The target is the BolA protein from Saccharomycetaceae.

Target sequence: MRQPLIRNIIRMMSDSVPANKSIEGPIAKAISSKINGNFNELTKFEIYNDSYKHAGHHGMSESDNVTESHFRIELVTDEFKGIPLPKRHRIIFDLLSNEMDKIHALQIKARSQDEEARILAKSK

Starting nanobody, numbered sequentially along the chain: EVQLVESGGGVVQPGGSLRLSCVASRIIFGISGMAWYRQTPGNQRDWLATIGILDSAKYADSVKGRFTVSRDNAKNTVYLQMNSLRPEDTALYYCRDNNYGYWGQGTLVTVSS

Backbone model:
Amino acid sequence: MRQPLIRNIIRMMSDSVPANKSIEGPIAKAISSKINGNFNELTKFEIYNDSYKHAGHHGMSESDNVTESHFRIELVTDEFKGIPLPKRHRIIFDLLSNEMDKIHALQIKARSQDEEARILAKSK
Amino acid sequence: EVQLVESGGGVVQPGGSLRLSCVASRIIFGISGMAWYRQTPGNQRDWLATIGILDSAKYADSVKGRFTVSRDNAKNTVYLQMNSLRPEDTALYYCRDNNYGYWGQGTLVTVSS
């Protein structure tokens, strides 16, 4: 009976992604479009909606975006070689200034390919 | 509002060179990639070149080696240097911002003897 139970679990997991975890919303799409359109040499781009971790957060008003309020992004490109981490973050925050006006928080991991390889070797 | 103004078009003989400019009216220009397109009558706009926010450049095969895109962020300006021009390069040339997708009005380049 393993197969029917496993398929039911998979179907239940794939039937809905809560809006506060989805990357299909307009802000997530705008972030992804700007990143992909402005870096010619991305080897990795990942985006995560972490808003579900802050559901019911007391500081959010009716004007706040409750479903697309918290994001993490990861970028890997050799275009970052020779650029200090604070400047990489500034470049990305400036690029996403309209989106930053609509969200509470953005975490950024911005690395070159050899930096990424070194981190992956350590995390083993 | 974002406005993009192309200039530098004109009439040139085959084998000649032109430098097009695209001036953006918004102060956020330096944090946005820009692209060049061209259009001939009866056809869709063809992509030519993109310059990213860190000055990396990518080119269509039809212009690679002849055209060079560059930018001066202090002047909010992107350039298209066009060398070894051919009659088939005759077109209306547009710039486009990669963040919002605005177009300029275009500048005409005519390559004829």
């Amino acid at each position: 009976m393993r197969q029917p139970l496993i398929r039911n679990i998979i179907r239940m997991m794939s039937d809905s992604v809560p809006a506060n975890k989805s990357i299909e919303g307009p802000i997530a799409k705008a972030i992804s479009s700007k990143i992909n359109g402005n870096f010619n040499e991305l080897t990795k781009f990942e985006i995560y909606n972490d808003s579900y971790k802050h559901a019911g957060h007391h500081g959010m008003s009716e004007s706040d975006n409750v479903t697309e309020s918290h994001f993490r992004i990861e970028l890997v490109t050799d275009e970052f070689k020779g650029i200090p981490l604070p400047k990489r973050h500034r470049i990305i925050f400036d690029l996403l200034s309209n989106e930053m006006d609509k969200i509470h928080a953005l975490q950024i991991k911005a690395r070159s390919q050899d930096e990424e390889a070194r981190i992956l070797a350590k995390s083993k | 509002e974002v406005q993009l103004v192309e200039s530098g078009g004109g009439v040139v003989q085959p084998g000649g060179s032109l430098r097009l400019s695209c001036v953006a009216s918004r102060i956020i220009f330096g944090i946005s990639g820009m692209a060049w397109y061209r259009q001939t009558p009866g056809n869709q706009r063809d992509w030519l070149a993109t310059i990213g926010i860190l000055d990396s450049a990518k080119y269509a095969d039809s212009v690679k080696g002849r055209f060079t895109v560059s930018r001066d962020n202090a002047k909010n300006t992107v350039y298209l240097q066009m060398n070894s021009l051919r009659p088939e390069d005759t077109a209306l040339y547009y710039c486009r911002d990669n963040n919002y997708g605005y177009w300029g009005q275009g500048t005409l380049v005519t390559v004829s003897s």

Every structure and binding outcome here comes from computation, not measurement.

The first variant combines Ile31Thr and Gly33Thr in the binder's CDR1, where Ile31 grazes target Asp94 and Leu95 and the Gly33 backbone hydrogen-bonds to target Asn38. It is predicted to bind far less well than the starting design. No reliable pose emerges, so neither swap can be singled out.

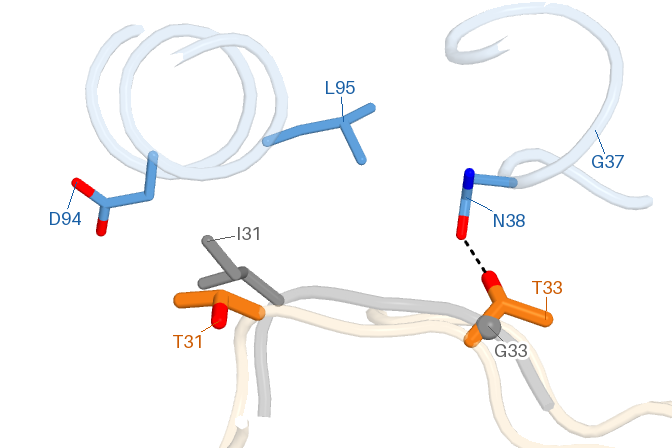
Ile31Thr and Gly33Thr near target Asn38, Asp94 and Leu95, with old side chains gray, new ones orange and target residues blue. In every panel, a dashed line is a polar contact in that particular model; the text goes by what most predictions agree on, which may be fewer bonds.

Ile53Gln and Ser56Ala alter CDR2. Ile53 pairs backbones with target Asn38 and packs against it, Phe39, Ile91 and Leu95, while Ser56 hydrogen-bonds to target Asn40 and Glu79. The computed verdict is severe impairment. The pose is uncertain, but glutamine plausibly suits this greasy patch poorly, and alanine has no hydroxyl to offer.

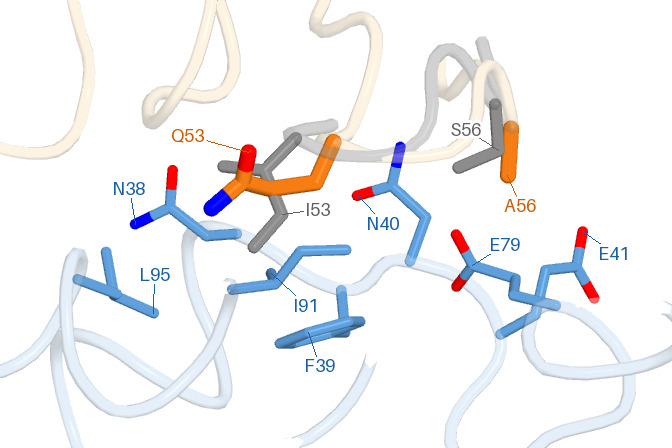
Ile53Gln and Ser56Ala near target Phe39, Asn40, Glu79 and Ile91.

Ile53Lys and Ser56Asn replace the same packing and hydrogen-bonding residues. With these installed, the nanobody is expected to be a far inferior binder. It finds no dependable placement, perhaps because burying a charge among hydrophobic residues is costly.

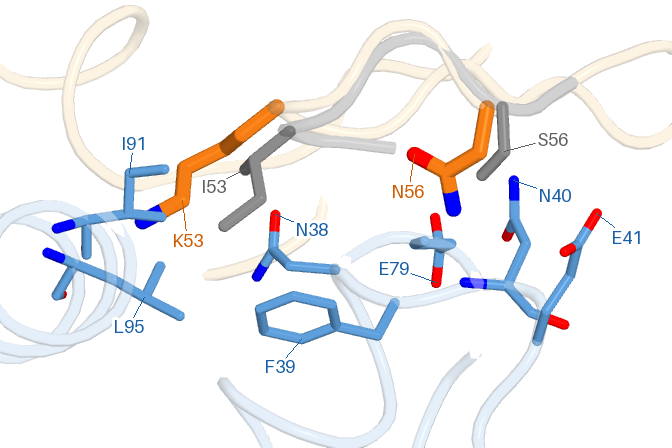
Ile53Lys and Ser56Asn laid onto the earlier pose, near target Phe39, Asn40 and Glu79.

Gly33Ala adds a methyl group beside target Asn38, and Tyr100Phe changes a CDR3 residue that hydrogen-bonds to target Asn98. Predicted binding stays about as tight, and the starting design is retained. Ala33 keeps the backbone bond and rests against Asn38, while Phe100 only brushes target Asn98. Binder Asn99 loses its bond to Asn38, and binder Leu54 its packing on target Ile83, so gains and losses may cancel.

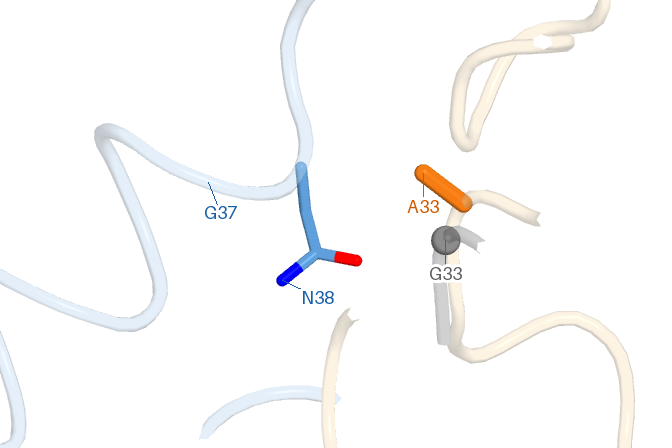
Gly33Ala beside target Gly37 and Asn38.

Gly33Thr, facing target Asn38, now accompanies Ala57Gly, at a CDR2 position that skims target Asn40. This variant falls far below the starting design in predicted binding. Its pose is unresolved; a branched residue at 33 may crowd the backbone bond, and glycine may loosen CDR2.

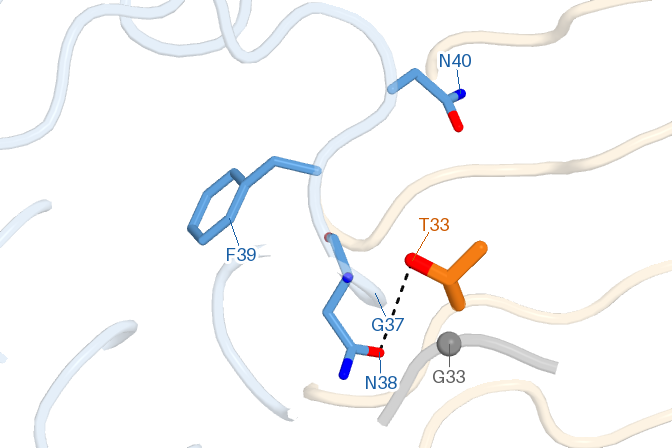
Gly33Thr beside target Gly37, Asn38, Phe39 and Asn40.

Ile31Leu alters the light contact with target Asp94 and Leu95, while Leu54Glu replaces a CDR2 residue nestled against target Phe39, Glu79, Phe80 and Ile83. The prediction is a large impairment, without a trustworthy pose. A carboxylate would probably be unwelcome among nonpolar groups and next to Glu79.

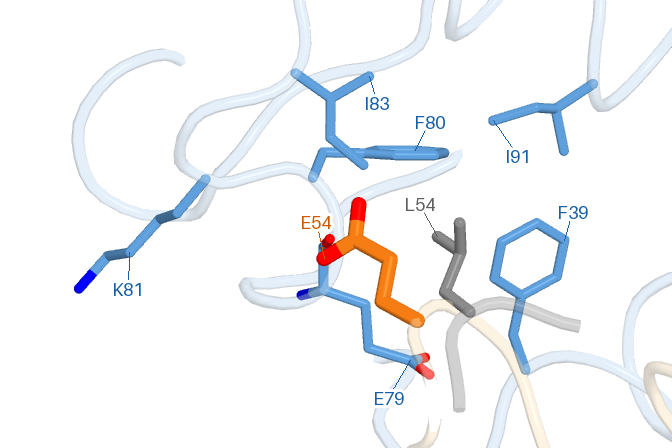
Leu54Glu laid onto the earlier pose, near target Phe39, Glu79, Phe80 and Ile83.

Ser32Asp and Gly33Val change neighbors that respectively graze and hydrogen-bond to target Asn38. The modelled binder proves far inferior and cannot be placed reliably. Valine branches like threonine, so crowding is again possible, although the new charge could also matter.

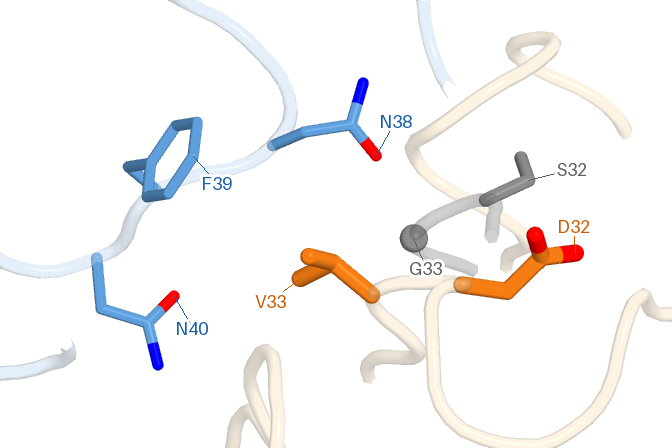
Gly33Val and Ser32Asp near target Asn38, Phe39 and Asn40.

Gly33Glu and Ser56Ala affect the partners of target Asn38 and of target Asn40 and Glu79. The pair is expected to leave binding much weaker. No clear pose results, but added bulk at 33 and the missing hydroxyl at 56 are both plausible causes.

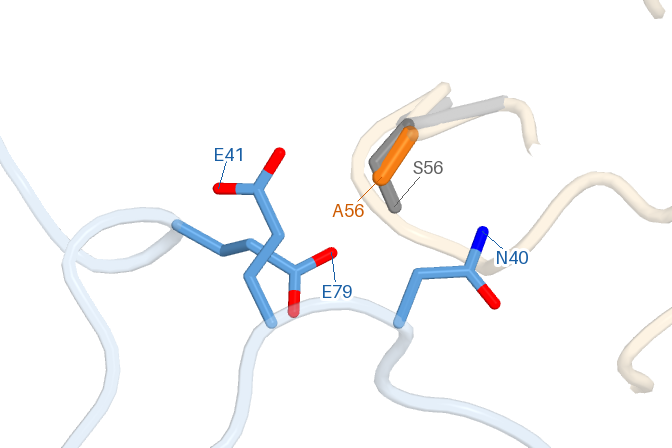
Ser56Ala laid onto the earlier pose, near target Asn40, Glu41 and Glu79.

Gly33Tyr and Ile53Gln replace residues whose backbones both hold target Asn38. The variant greatly underperforms the starting design in computed binding. Its placement is uncertain, and it may combine crowding at 33 with lost hydrophobic packing at 53.

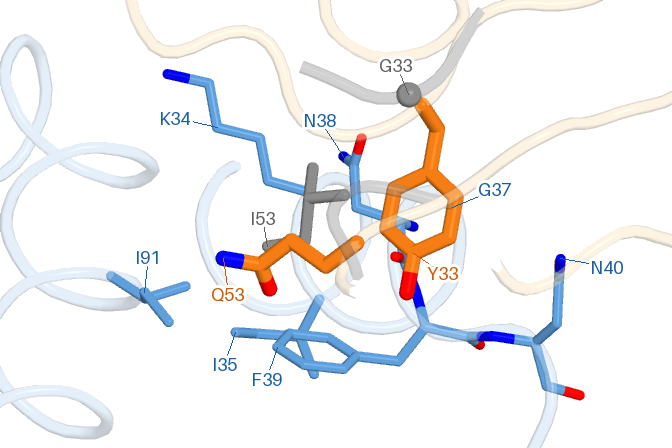
Ile53Gln and Gly33Tyr laid onto the earlier pose, near target Asn38, Phe39 and Ile91.

Gly33Ser, at the bond to target Asn38, comes with Gly52Pro, at a CDR2 position lightly touching target Asn38 and Asn40. The predicted verdict is heavy impairment, with no settled pose. Proline could distort the adjoining backbone pairing at 53, though serine may contribute.

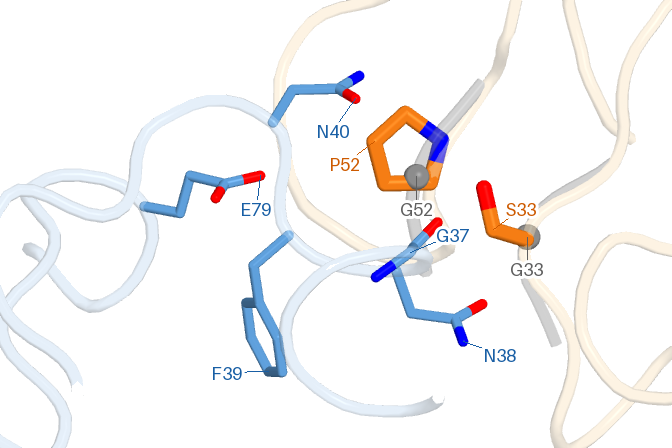
Gly52Pro and Gly33Ser laid onto the earlier pose, near target Asn38, Phe39 and Asn40.

Lys58His changes a CDR2 residue grazing target Asn40, and Asn99Gln lengthens a CDR3 residue that leans on target Lys34 and hydrogen-bonds to Asn38. The result is predicted to be an inferior binder. His58 packs against Asn40, Gln99 turns to target Leu95, and binder Asn98 gains a backbone bond to Asn38. These gains apparently do not repay the lost bonds from position 99 to Asn38 and from binder Tyr100 to target Asn98.

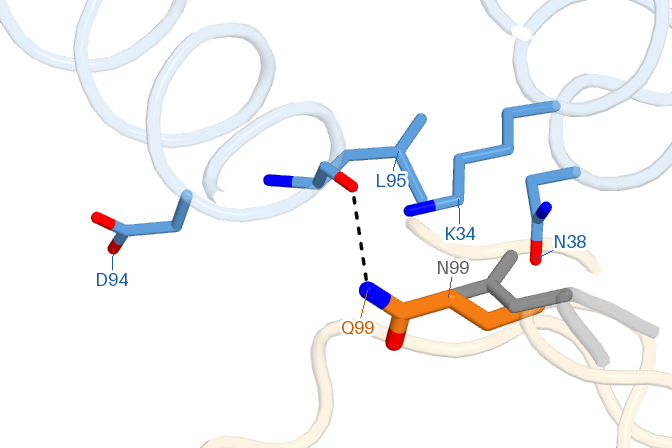
Asn99Gln among target Lys34, Asn38, Asp94 and Leu95.

Phe29Tyr modifies a CDR1 residue with no lasting target contact, and Ala57Thr one that skims target Asn40. Predicted binding becomes much tighter, and both swaps enter the best design so far. The contacts do not explain the gain: Tyr29 still has no steady partner, and Thr57 only skims Asn40.

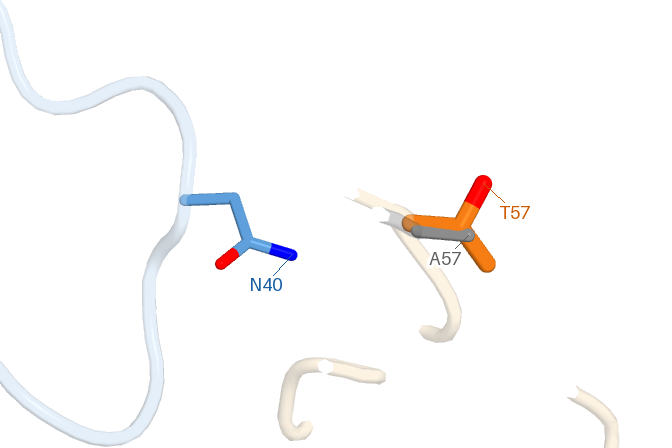
Ala57Thr beside target Asn40.

Gly52Tyr enlarges the residue grazing target Asn38 and Asn40, and Leu54Trp the one seated against target Phe39, Glu79, Phe80 and Ile83. This variant is computed to bind far worse than the best design so far. It lacks a convincing pose, perhaps because tryptophan overfills leucine's site, though tyrosine may share the blame.

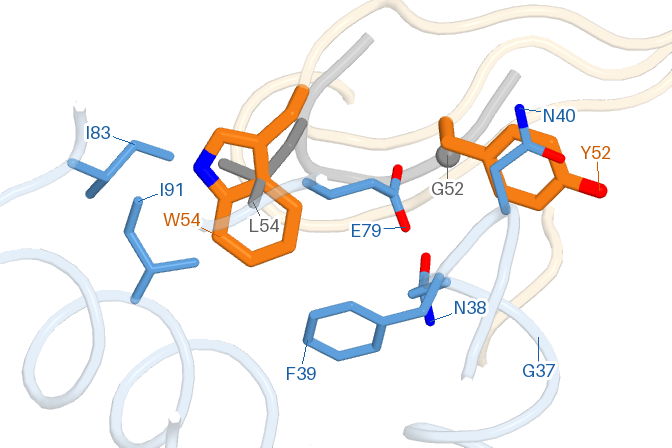
Leu54Trp and Gly52Tyr near target Asn38, Phe39, Glu79 and Ile83.

Gly52Phe revisits that light contact, together with Asp55Asn at a CDR2 position without a steady partner. The predicted verdict is improvement, and both are carried forward. Phe52 lies across target Asn38, Phe39 and Asn40. Binder Ser56 trades its backbone bond to Asn40 for packing, and binder Asn98 loses packing against target Gly37. The ring's added surface is the likelier cause, although removing a charge may help.

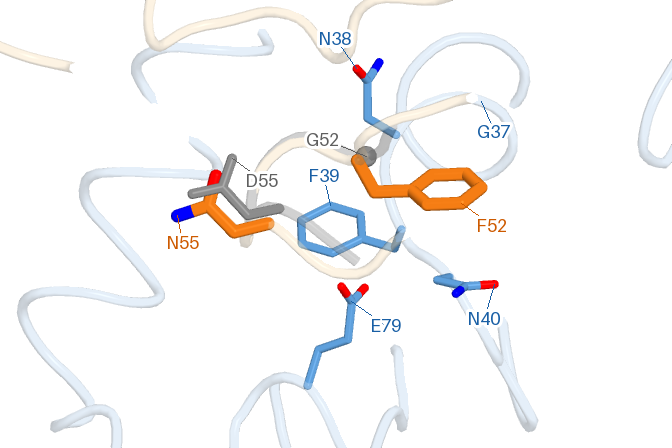
Gly52Phe and Asp55Asn near target Asn38, Phe39, Asn40 and Glu79.

Phe52Gly removes that ring, while Ser56Thr adds a methyl to the partner of target Asn40 and Glu79. With these installed, the modelled binder is inferior. Thr56 keeps a bond to Glu79, bonds to Asn40 through its backbone and reaches target Glu41, but Gly52 makes only glancing contact. This supports a role for the ring without isolating it.

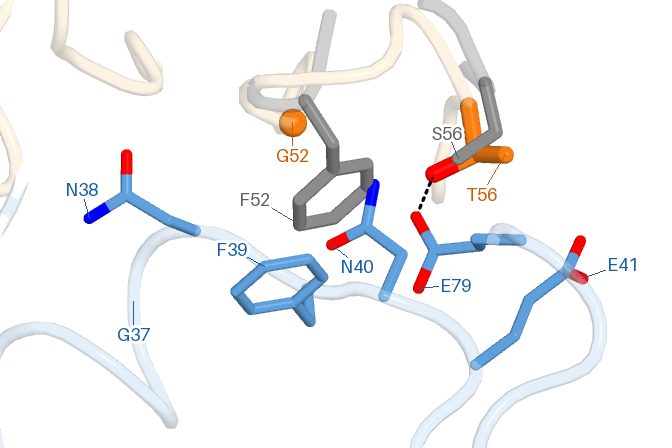
Ser56Thr and Phe52Gly near target Asn38, Asn40, Glu41 and Glu79.

Gly33Lys changes the backbone partner of target Asn38, and Phe52Tyr the ring covering target Asn38 to Asn40. Binding is expected to be much less tight. Lys33 keeps the backbone bond and adds one to target Gly37, but Tyr52 no longer packs against Asn38, and binder Tyr100 loses its hold on target Lys34. The enlarged residues may compete for room around Asn38.

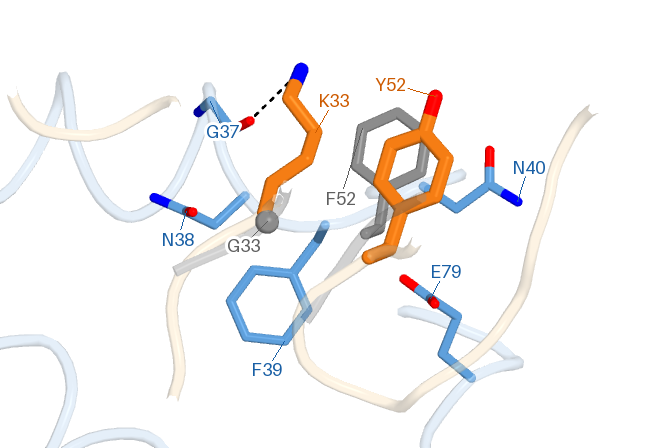
Phe52Tyr and Gly33Lys near target Gly37, Asn38, Phe39 and Asn40.

Ser32Tyr replaces a residue brushing target Asn38, and Asn98Gln a CDR3 residue bonded to the backbone of target Gly37. The variant roughly matches the best design so far in predicted binding and is not kept. Tyr32 stays peripheral, Gln98 exchanges the bond for packing, and binder Asn99 gains contact with target Leu95, possibly in compensation.

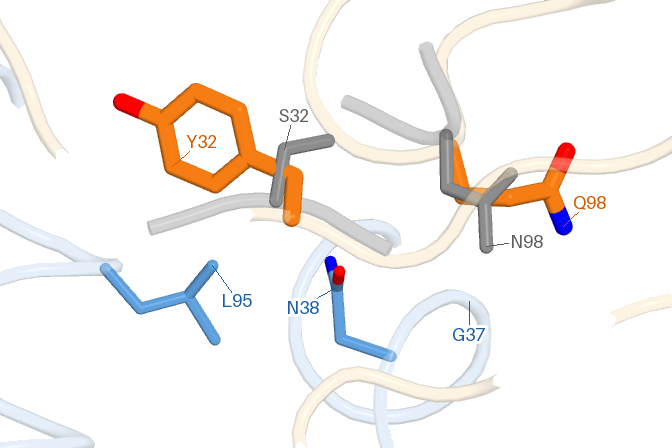
Asn98Gln and Ser32Tyr near target Gly37, Asn38 and Leu95.

Ser32Pro alters the same peripheral position, and Ile53Val shortens the residue lying against target Asn38, Phe39, Ile91 and Leu95. The computed verdict is improvement, and both swaps are kept. Val53 gives up only Leu95, while Pro32 touches the target lightly. Binder Tyr29 now meets target Asp94, and binder Phe52 and Asn98 pack against target Gly37, although Tyr100 loses hydrogen bonds. Proline may stiffen CDR1, and valine may allow closer seating.

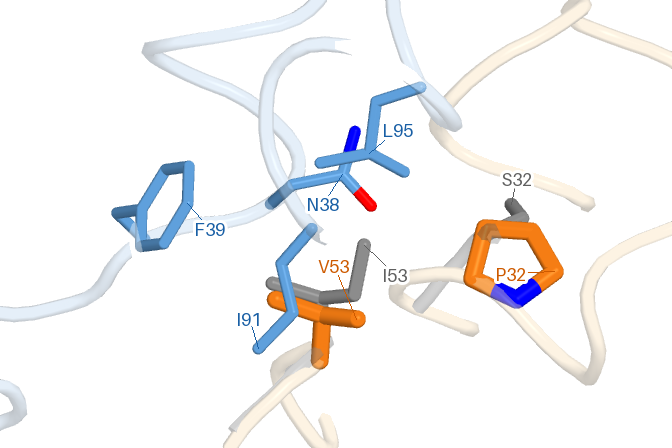
Ile53Val and Ser32Pro near target Asn38, Phe39, Ile91 and Leu95.

This last variant is the best overall. It carries Phe29Tyr, Ser32Pro, Gly52Phe, Ile53Val, Asp55Asn and Ala57Thr, has a confidently modelled interface, and is predicted to bind far better than the starting design.

Final sequence: EVQLVESGGGVVQPGGSLRLSCVASRIIYGIPGMAWYRQTPGNQRDWLATIFVLNSTKYADSVKGRFTVSRDNAKNTVYLQMNSLRPEDTALYYCRDNNYGYWGQGTLVTVSS

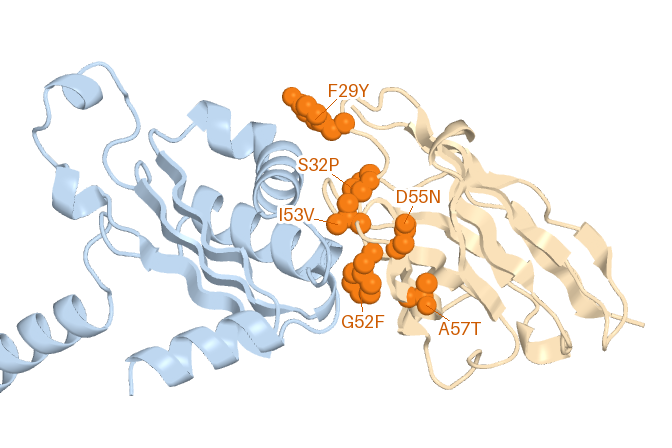
The final complex, with the target pale blue, the binder pale orange and side chains that differ from the start as orange spheres.

The predictions favor a binder that grips target Asn38 through the backbones of positions 33 and 53 and covers the surface around target Phe39 with nonpolar CDR2 side chains: phenylalanine at 52, valine or isoleucine at 53, and leucine at 54. Around this core they favor short polar residues, with Ser56 bonding to target Asn40 and Glu79, binder Asn98 to target Gly37, and Asn99 to target Asn38 and Leu95. At the rim, binder Tyr29 and Tyr100 rest on target Asp94 and Lys34, respectively. Binder Pro32, Asn55 and Thr57 accompany gains while making little contact.

The predictions disfavor anything larger than alanine at 33, proline or tyrosine at 52, polar or charged residues at 53, and glutamate or tryptophan at 54. Every variant replacing Ser56 also fares worse. Because all the swaps come in pairs, each preference at a single position remains an inference.